# Mutating an antibody Fv against a Vagococcus HTH cro/C1-type protein

Burying a carboxylate costs it its water, so a binder covering an acidic surface has to offer something in return. This largely helical site on an HTH cro/C1-type domain-containing protein from Vagococcus mixes carboxylates with nonpolar side chains and a few basic ones. All structures and binding effects here are inferred by computation, not observed.

Target sequence: MNTAMQKINLKEFADSKNVTVRQITEGTGISESIVNSMYNTGEFDGNDIKINDILEIMDFLGIEKVSSLVPRIK

Starting Fv: VH: EVQLQQSGAELVRPGASVKLSCTASGFTIRGNRIHWVKQRPEQGLEWIGRIGALFGLTRYAPKFQDKATITADTSSNTAYLQLSSLTSEDTAVYYCTRQKPGRDFYLDYWGQGTTLTVSS VL: DIQMTQTTSSLSASLGDRVTISCRASQDISGSLNWYQQKPDGTVKLLIYYASTLQSGVPSRFSGSGSGTDYSLTISNLEQEDIATYFCQQSHDVRYTFGGGTKVEIK

Predicted starting complex, target first:
């Protein structure tokens, strides 16, 4: 199994909506350590994140297009 | 004005299924979360689950995972609670309630409740 | 799941009394605690969110406090319209849970 780091624009969306890492965890159920890593690095490990986790972030932040959050995914 | 209008009272037989509705006015359910809450006669509130209406994402309390199905239809601005294999334990008032998107971790508007009676 | 406990199921008090309703969580919920009022006709409304913030339109005689696992709702000057059942609810976890409720009656 290959680990693949993917770009994620979490920081820019969270900052623009004035939402903290902890609030993302509370709103999505994704662990704070994973959210914090994505926020600070702008990347996620595909082995750590399920597609429903990405959809939960999008739902919580009101992001309608997955490519806005995860540019590699169309 | 924000309102959640719930469907009318239901009288159903054991073993049947029922689908309760919750129609929003004054806001669109798209992008909001709609929660369902159960209250048996003279008892407290039980959280059943919720749906995020943008992508249809659901969460359920463990007790209700095999009992309840929550859906939403954004074109009719309506959320639904389906309850299956009804028993007398399902006799209750069912509320729908709204959670606004983002960091609002509270239920700010409640429907009027729908009474479900399961009787043989 | 996080259990919410309201050990007092009902209480009676006189008009003008200060009434305090307690709520305890089975784990630290970091202030993610809301209070709801259910009137006798079944109408439910949000009173307080994040332990201590009053919802718009809620009278200032209502206040909330607490942290960690222990929270309370206080009515500083009980009025006739405050006859209701009060529920705490945690939003720390994605799966919400309610306390059992505390019914307030006027003597």
């Amino acid at each position: 199994m290959n680990t693949a780091m993917q770009k994620i624009n979490l920081k820019e969306f969270a900052d623009s909506k004035n939402v903290t890492v902890r609030q993302i965890t509370e709103g999505t159920g994704i662990s704070e350590s994973i959210v914090n890593s994505m926020y600070n690095t702008g990347e996620f490990d595909g082995n750590d994140i399920k597609i429903n986790d990405i959809l939960e972030i999008m739902d919580f932040l009101g992001i309608e297009k997955v490519s806005s959050l995860v540019p590699r995914i169309k | 004005e924000v309102q959640l209008q719930q469907s009318g009272a239901e009288l159903v037989r054991p073993g049947a299924s029922v689908k309760l509705s919750c129609t929003a006015s004054g806001f669109t359910i798209r992008g909001n979360r709609i929660h369902w809450v159960k209250q048996r006669p003279e008892q407290g509130l039980e959280w059943i689950g919720r749906i995020g209406a943008l992508f249809g994402l659901t969460r359920y309390a463990p007790k209700f995972q095999d009992k309840a199905t929550i859906t939403a239809d954004t074109s009719s601005n309506t959320a639904y609670l389906q309850l299956s294999s009804l028993t007398s334990e399902d006799t209750a008032v069912y509320y729908c309630t709204r959670q606004k998107p983002g960091r609002d971790f509270y239920l700010d508007y409640w429907g009027q409740g729908t009474t479900l009676t399961v009787s043989s | 799941d996080i259990q919410m406990t309201q050990t007092t199921s009902s209480l009676s008090a006189s008009l003008g009394d200060r009434v305090t309703i307690s709520c305890r969580a089975s784990q630290d919920i970091s202030g993610s605690l809301n209070w709801y009022q259910q009137k006798p006709d079944g109408t439910v409304k949000l009173l307080i969110y994040y332990a201590s913030t009053l919802q718009s339109g809620v009278p200032s005689r209502f206040s909330g406090s607490g942290s960690g696992t222990d929270y309370s709702l206080t009515i500083s000057n009980l009025e006739q319209e405050d006859i209701a059942t009060y529920f705490c609810q945690q939003s720390h976890d994605v799966r919400y849970t309610f306390g059992g409720g505390t019914k307030v009656e006027i003597k």

Numbering is sequential along each chain. Binder residues are marked VH or VL, and unmarked residues are the target's. Each mutant is built on and compared with the parent, the best design so far.

## 1. VH P101L+D104Q

In CDR-H3, VH Pro101 grazes Phe60 and VH Asp104 has no lasting target contact. Predicted binding is stronger, and both mutations are carried forward.

Neither new side chain engages the target steadily, but VH Arg103 trades Asn18 for Phe60, taking over a backbone hydrogen bond from VH Gly102, and approaches Lys17. Loop rearrangement or the loss of a negative charge may explain the gain.

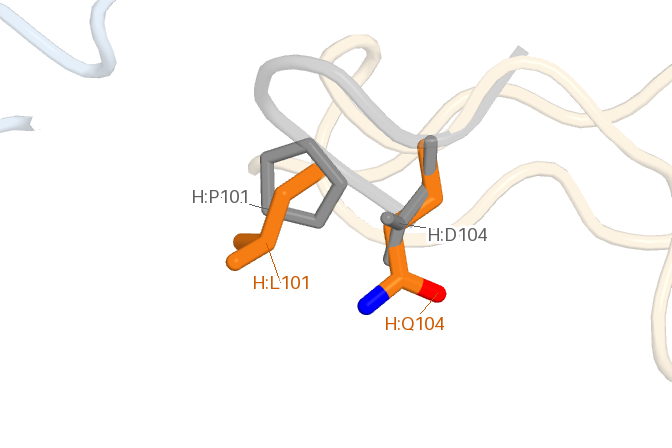
VH P101L+D104Q, with old side chains gray and new ones orange; target residues, blue in other close-ups, are too distant to appear. Throughout, dashed lines are the polar contacts of just the one model drawn; the discussion ignores those that don't recur across predictions.

## 2. VH A53P+L57S

In CDR-H2, VH Ala53 brushes Asp59, while VH Leu57 rests against Leu55 and Glu56. The mutant scores far below the parent and is dropped.

VH Pro53 contacts Asp59, and VH Ser57 hydrogen-bonds to Glu56 and Asp59. However, the salt bridges from VH Arg30 to Glu64 and VH Arg59 to Glu56 disappear, suggesting that the new bonds poorly compensate for a disturbed interface.

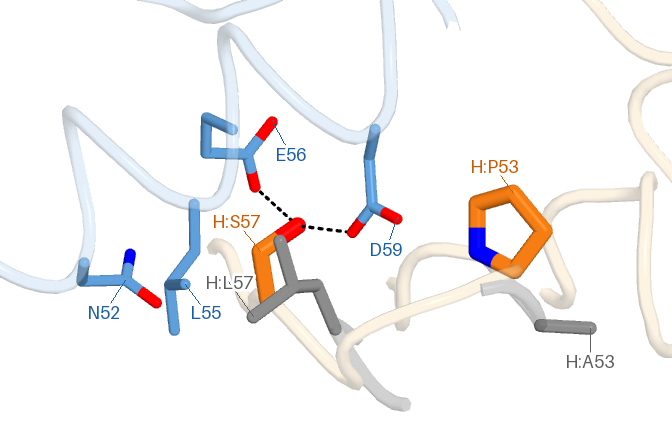
VH A53P+L57S beside Asn52, Leu55, Glu56 and Asp59.

## 3. VH F105L + VL S30R

VH Phe105 covers Gln23, Glu26, Gly27 and Phe60; VL Ser30, in CDR-L1, holds no steady contact. This pair outperforms the parent in silico, and both mutations stay.

VH Leu105 keeps those neighbors except Gly27. VL Arg30 forms a salt bridge with Glu32 and a backbone hydrogen bond to Arg22, despite lying against that like charge. Either a better-fitting hydrophobe or the added light-chain contact could be responsible.

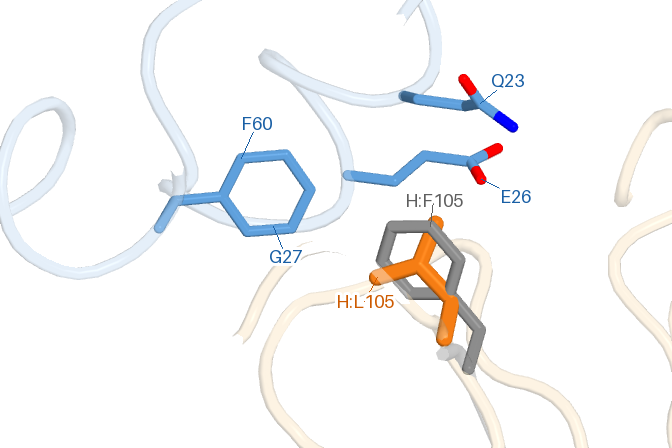
VH F105L among Gln23, Glu26, Gly27 and Phe60.

## 4. VH T28N+L101V

VH Thr28, in CDR-H1, does not engage the target, and VH Leu101 skims Asp59 and Phe60. Predicted binding is essentially unchanged, so the parent stands.

VH Asn28 is equally uninvolved, and VH Val101 only brushes Asp59, Phe60 and Gly62. Such conservative changes probably have little to disturb.

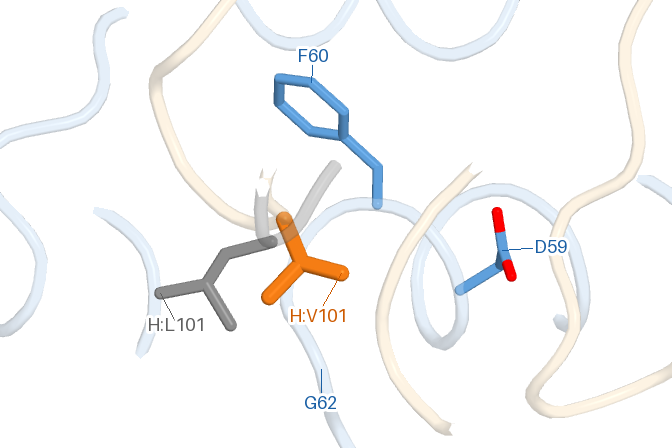
VH L101V near Asp59, Phe60 and Gly62.

## 5. VH G52K + VL H92N

VH Gly52 lies at the edge of Asp59, and VL His92, in CDR-L3, hydrogen-bonds to Glu26. By the score, the mutant is greatly inferior, and it is discarded.

The complex cannot be modelled reliably, so there are no new contacts to interpret. Lysine may not fit where glycine sat, whatever its charge, but the histidine replacement could also contribute.

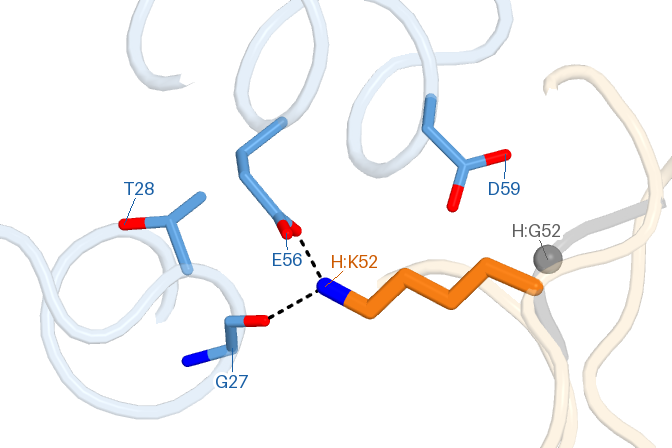
VH G52K with Gly27, Thr28, Glu56 and Asp59.

## 6. VH L57S + VL Y50S

VH Leu57 now lies across Leu55, Glu56 and Asp59, while VL Tyr50, in CDR-L2, just reaches Gln23. Predicted binding is weaker, and neither mutation is kept.

VH Ser57 hydrogen-bonds to Glu56 but gives up the leucine's packing, and VL Ser50 falls short of the target. As in mutant 2, the VH Arg59 salt bridge to Glu56 is lost. The repetition casts suspicion on VH Ser57, though neither mutant isolates it.

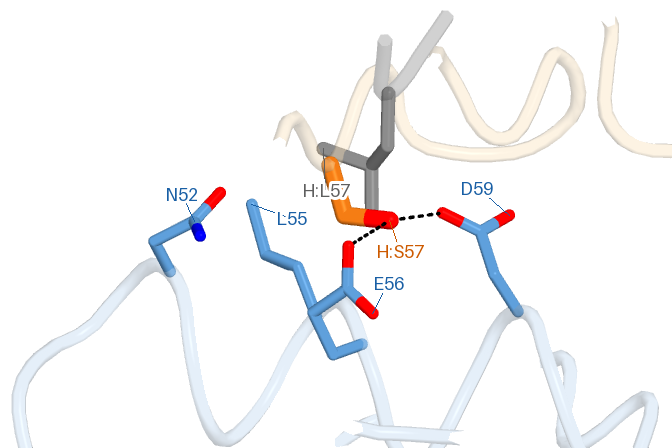
VH L57S beside Asn52, Leu55, Glu56 and Asp59.

## 7. VH R50K + VL I29Y

VH Arg50 forms a salt bridge with Glu56, and VL Ile29 has marginal contact with Glu26. The mutant underperforms in silico, leaving the parent in place.

VH Lys50 preserves the bridge and the VL Tyr29 backbone bonds to Arg22, but VL Ser32 loses its hydrogen bond to Glu26. Tyrosine may displace CDR-L1, or lysine may be a poorer partner than arginine, with its broader hydrogen-bonding group.

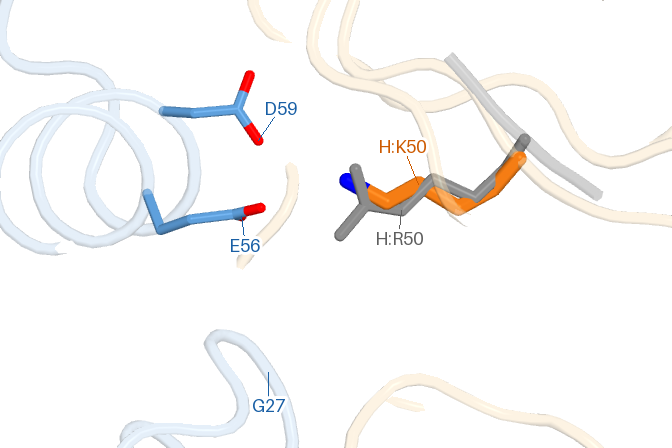
VH R50K with Gly27, Glu56 and Asp59.

## 8. VH R33M+R50I

VH Arg33, in CDR-H1, pairs with Glu56 and Asp59 and hydrogen-bonds to the Gly27 backbone; VH Arg50 also pairs with Glu56. Predicted binding is much weaker, and the mutant is set aside.

VH Met33 leans on Phe60, while VH Ile50 finds no partner. Nonpolar replacements probably leave the carboxylates covered without enough compensating charge.

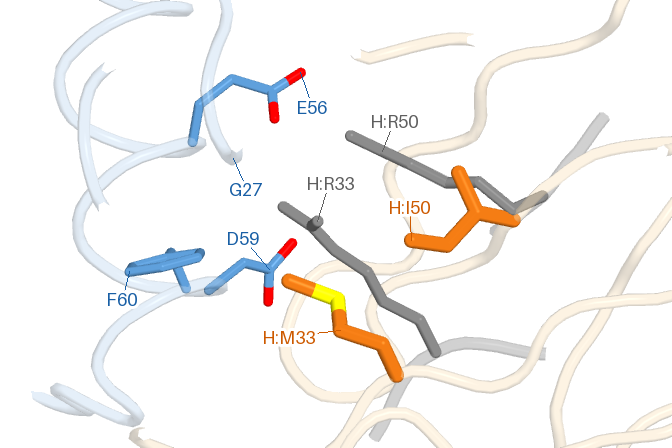
VH R33M+R50I facing Gly27, Glu56, Asp59 and Phe60.

## 9. VH G102P+R103G

VH Gly102 makes glancing contact with Phe60. VH Arg103 lies against Val19 and Phe60, sharing a backbone hydrogen bond with the latter. The mutant scores above the parent and replaces it.

VH Pro102 nestles against Lys17 and Leu61. VH Gly103 retains the Phe60 bond and adds one from its backbone to Gln23. Proline's rigidity and glycine's freedom may together suit this turn, and removing a cation near Lys17 could also help.

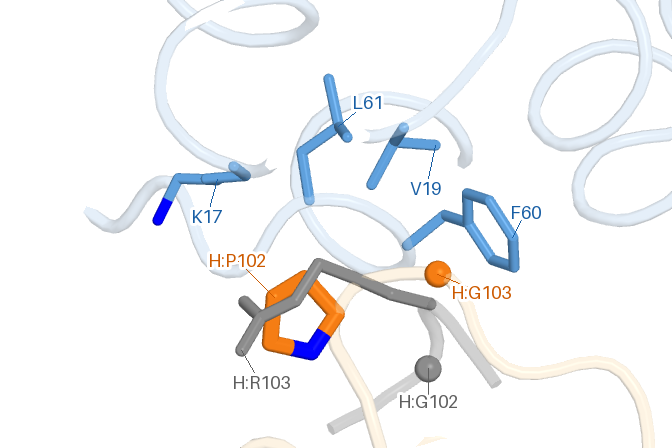
VH G102P+R103G with Lys17, Val19, Phe60 and Leu61.

## 10. VH F55Y + VL R30S

VH Phe55, in CDR-H2, sits on Met58 and Asp59; VL Arg30 engages Arg22 and Glu32. The mutant scores level with the parent and is not adopted.

VH Tyr55 keeps the ring contacts, adds Leu55 and hydrogen-bonds to the Ile63 backbone. VL Ser30 merely grazes Arg22. Either a gain offsets a loss, or neither change matters much.

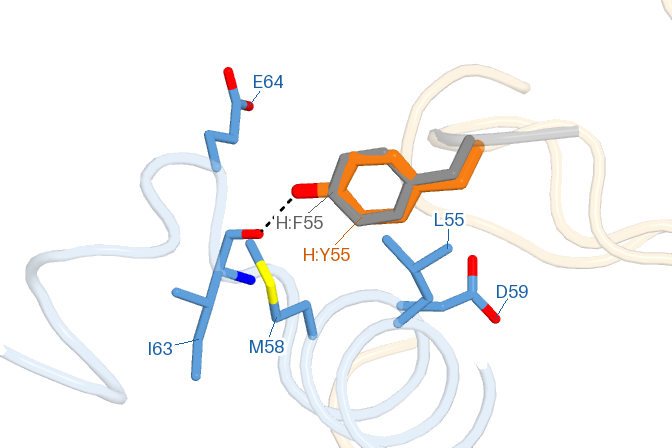
VH F55Y among Leu55, Met58, Asp59, Ile63 and Glu64.

## 11. VL R30H+H92R

VL Arg30 spans Arg22 and Glu32, while VL His92 touches and hydrogen-bonds to Glu26. In silico the mutant performs about as well as the parent, which is retained.

VL His30 keeps only the packing against Arg22. VL Arg92 forms a salt bridge with Glu26 but also nears Arg22, and VH Gly103 loses its Gln23 bond. Attraction and repulsion may roughly cancel on this mixed-charge patch.

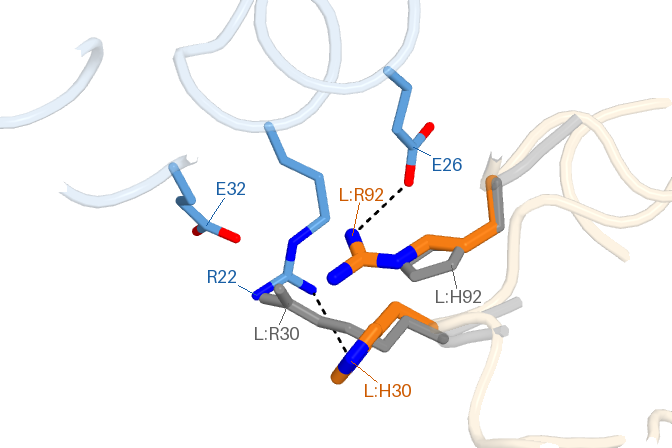
VL R30H+H92R near Arg22, Glu26 and Glu32.

## 12. VH R33L+L105R

VH Arg33 links Gly27, Glu56 and Asp59, and VH Leu105 contacts Gln23, Glu26 and Phe60. The exchange scores far below the parent and is abandoned.

VH Leu33 scarcely reaches Asp59. VH Arg105 lies along Glu26, Gly27 and Phe60, hydrogen-bonding to the Glu26 backbone without forming a salt bridge. Net charge is unchanged, so its placement probably matters; mutant 8 likewise lacks VH Arg33.

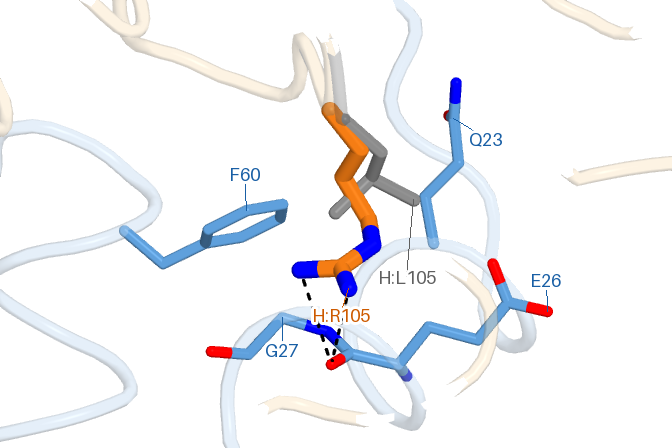
VH L105R among Gln23, Glu26, Gly27 and Phe60.

## 13. VH R30S + VL I29L

VH Arg30, in CDR-H1, forms a salt bridge with Glu64, and VL Ile29 brushes Glu26. No clear difference appears in predicted binding, and the parent stays.

VH Ser30 loses the bridge, while VL Leu29 behaves like isoleucine. The ion pair with Glu64, a loop residue, may be too exposed to contribute much.

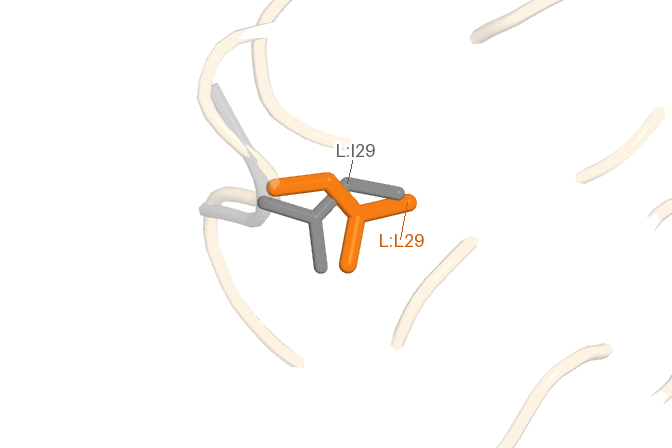
VL I29L, with no target residue near enough to draw.

## 14. VL S32T+Y50F

VL Ser32 hydrogen-bonds to Glu26, and VL Tyr50 now does so to Gln23. By the score this is a tie, so neither mutation is carried forward.

VL Thr32 keeps the Glu26 bond and adds one to Arg22. VL Phe50, lacking the hydroxyl, leaves Gln23 and rests against Arg22. These small changes appear to balance.

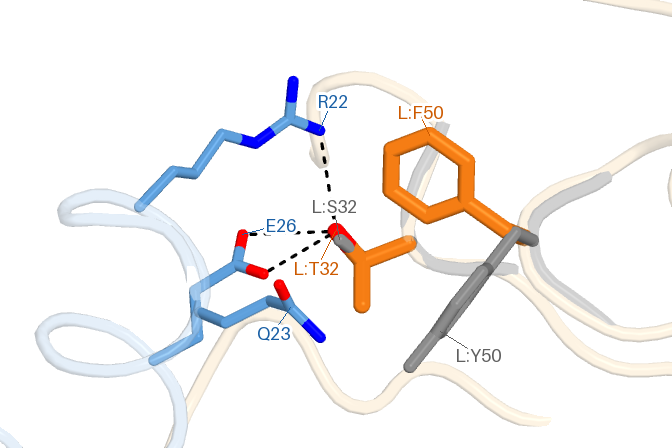
VL S32T+Y50F beside Arg22, Gln23 and Glu26.

## 15. VH F55D+G103Y

VH Phe55 covers Met58 and Asp59, and the VH Gly103 backbone bonds to Gln23 and Phe60. The mutant underperforms badly in silico and is dropped.

VH Asp55 replaces ring packing with a negative charge near Asp59. VH Tyr103 contacts Val19 and Phe60 but loses both backbone bonds, and VH Pro102 leaves Lys17. Charge repulsion and a distorted turn are both plausible causes.

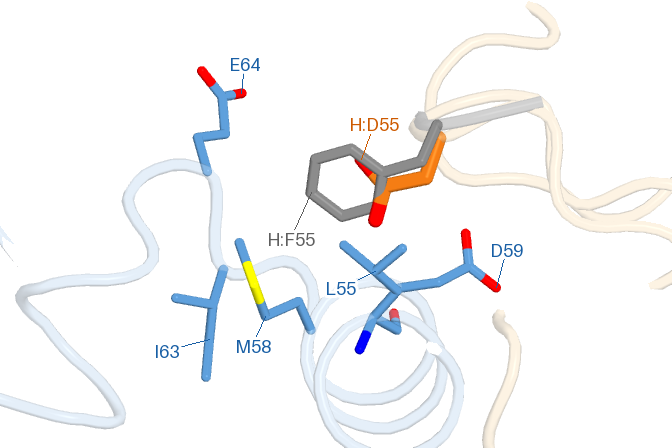
VH F55D among Leu55, Met58, Asp59, Ile63 and Glu64.

## 16. VH Q104L + VL R30Q

VH Gln104 skims Phe60, while VL Arg30 contacts Arg22 and pairs with Glu32. Predicted binding hardly moves, and the parent is kept.

VH Leu104 remains peripheral, and VL Gln30 rests on Arg22 without the salt bridge. With mutants 10 and 11, this suggests that VL Arg30 is dispensable, although it is never changed alone.

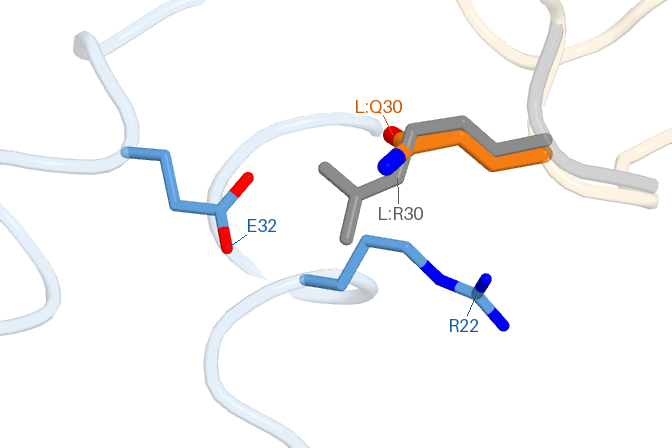
VL R30Q near Arg22 and Glu32.

## The final design and what the target wants

The best design is mutant 9, carrying VH P101L+G102P+R103G+D104Q+F105L and VL S30R. Its interface is confidently modelled, and its predicted binding is much stronger than that of the starting Fv.

Final Fv: VH: EVQLQQSGAELVRPGASVKLSCTASGFTIRGNRIHWVKQRPEQGLEWIGRIGALFGLTRYAPKFQDKATITADTSSNTAYLQLSSLTSEDTAVYYCTRQKLPGQLYLDYWGQGTTLTVSS VL: DIQMTQTTSSLSASLGDRVTISCRASQDIRGSLNWYQQKPDGTVKLLIYYASTLQSGVPSRFSGSGSGTDYSLTISNLEQEDIATYFCQQSHDVRYTFGGGTKVEIK

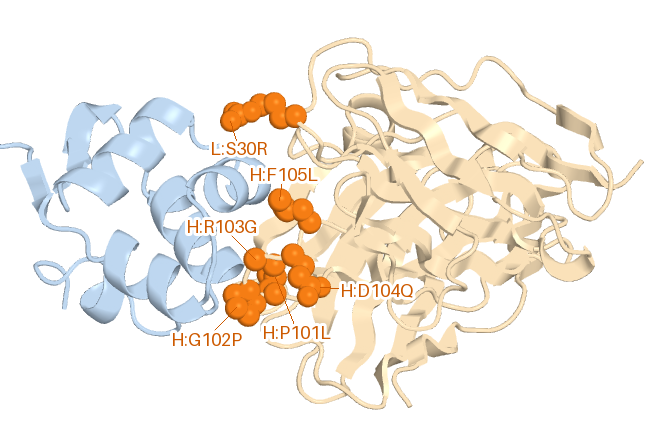
The final complex, with the target pale blue, the binder pale orange and side chains that differ from the start as orange spheres.

The predictions favor a cationic center facing Glu56 and Asp59, supplied by VH Arg33, Arg50 and Arg59. Beside it they favor nonpolar cover for the helix carrying Leu55 and Met58: an aromatic ring at VH 55 and leucine at VH 57.

Around Phe60, they favor a largely nonpolar CDR-H3, with leucine or valine at VH 101, a Pro102–Gly103 turn offering backbone hydrogen bonds, and leucine at VH 105. On the light chain, hydrogen-bond donors at VL 32 and 92 suit Glu26. The outlying salt bridges to Glu32 and Glu64 appear optional.

Because mutations come in pairs, individual blame remains an inference. With that caution, the predictions argue against nonpolar replacements for the central arginines, an acid at VH 55, serine at VH 57, proline at VH 53, and bulky additions at VH 52, VH 103 or VL 29.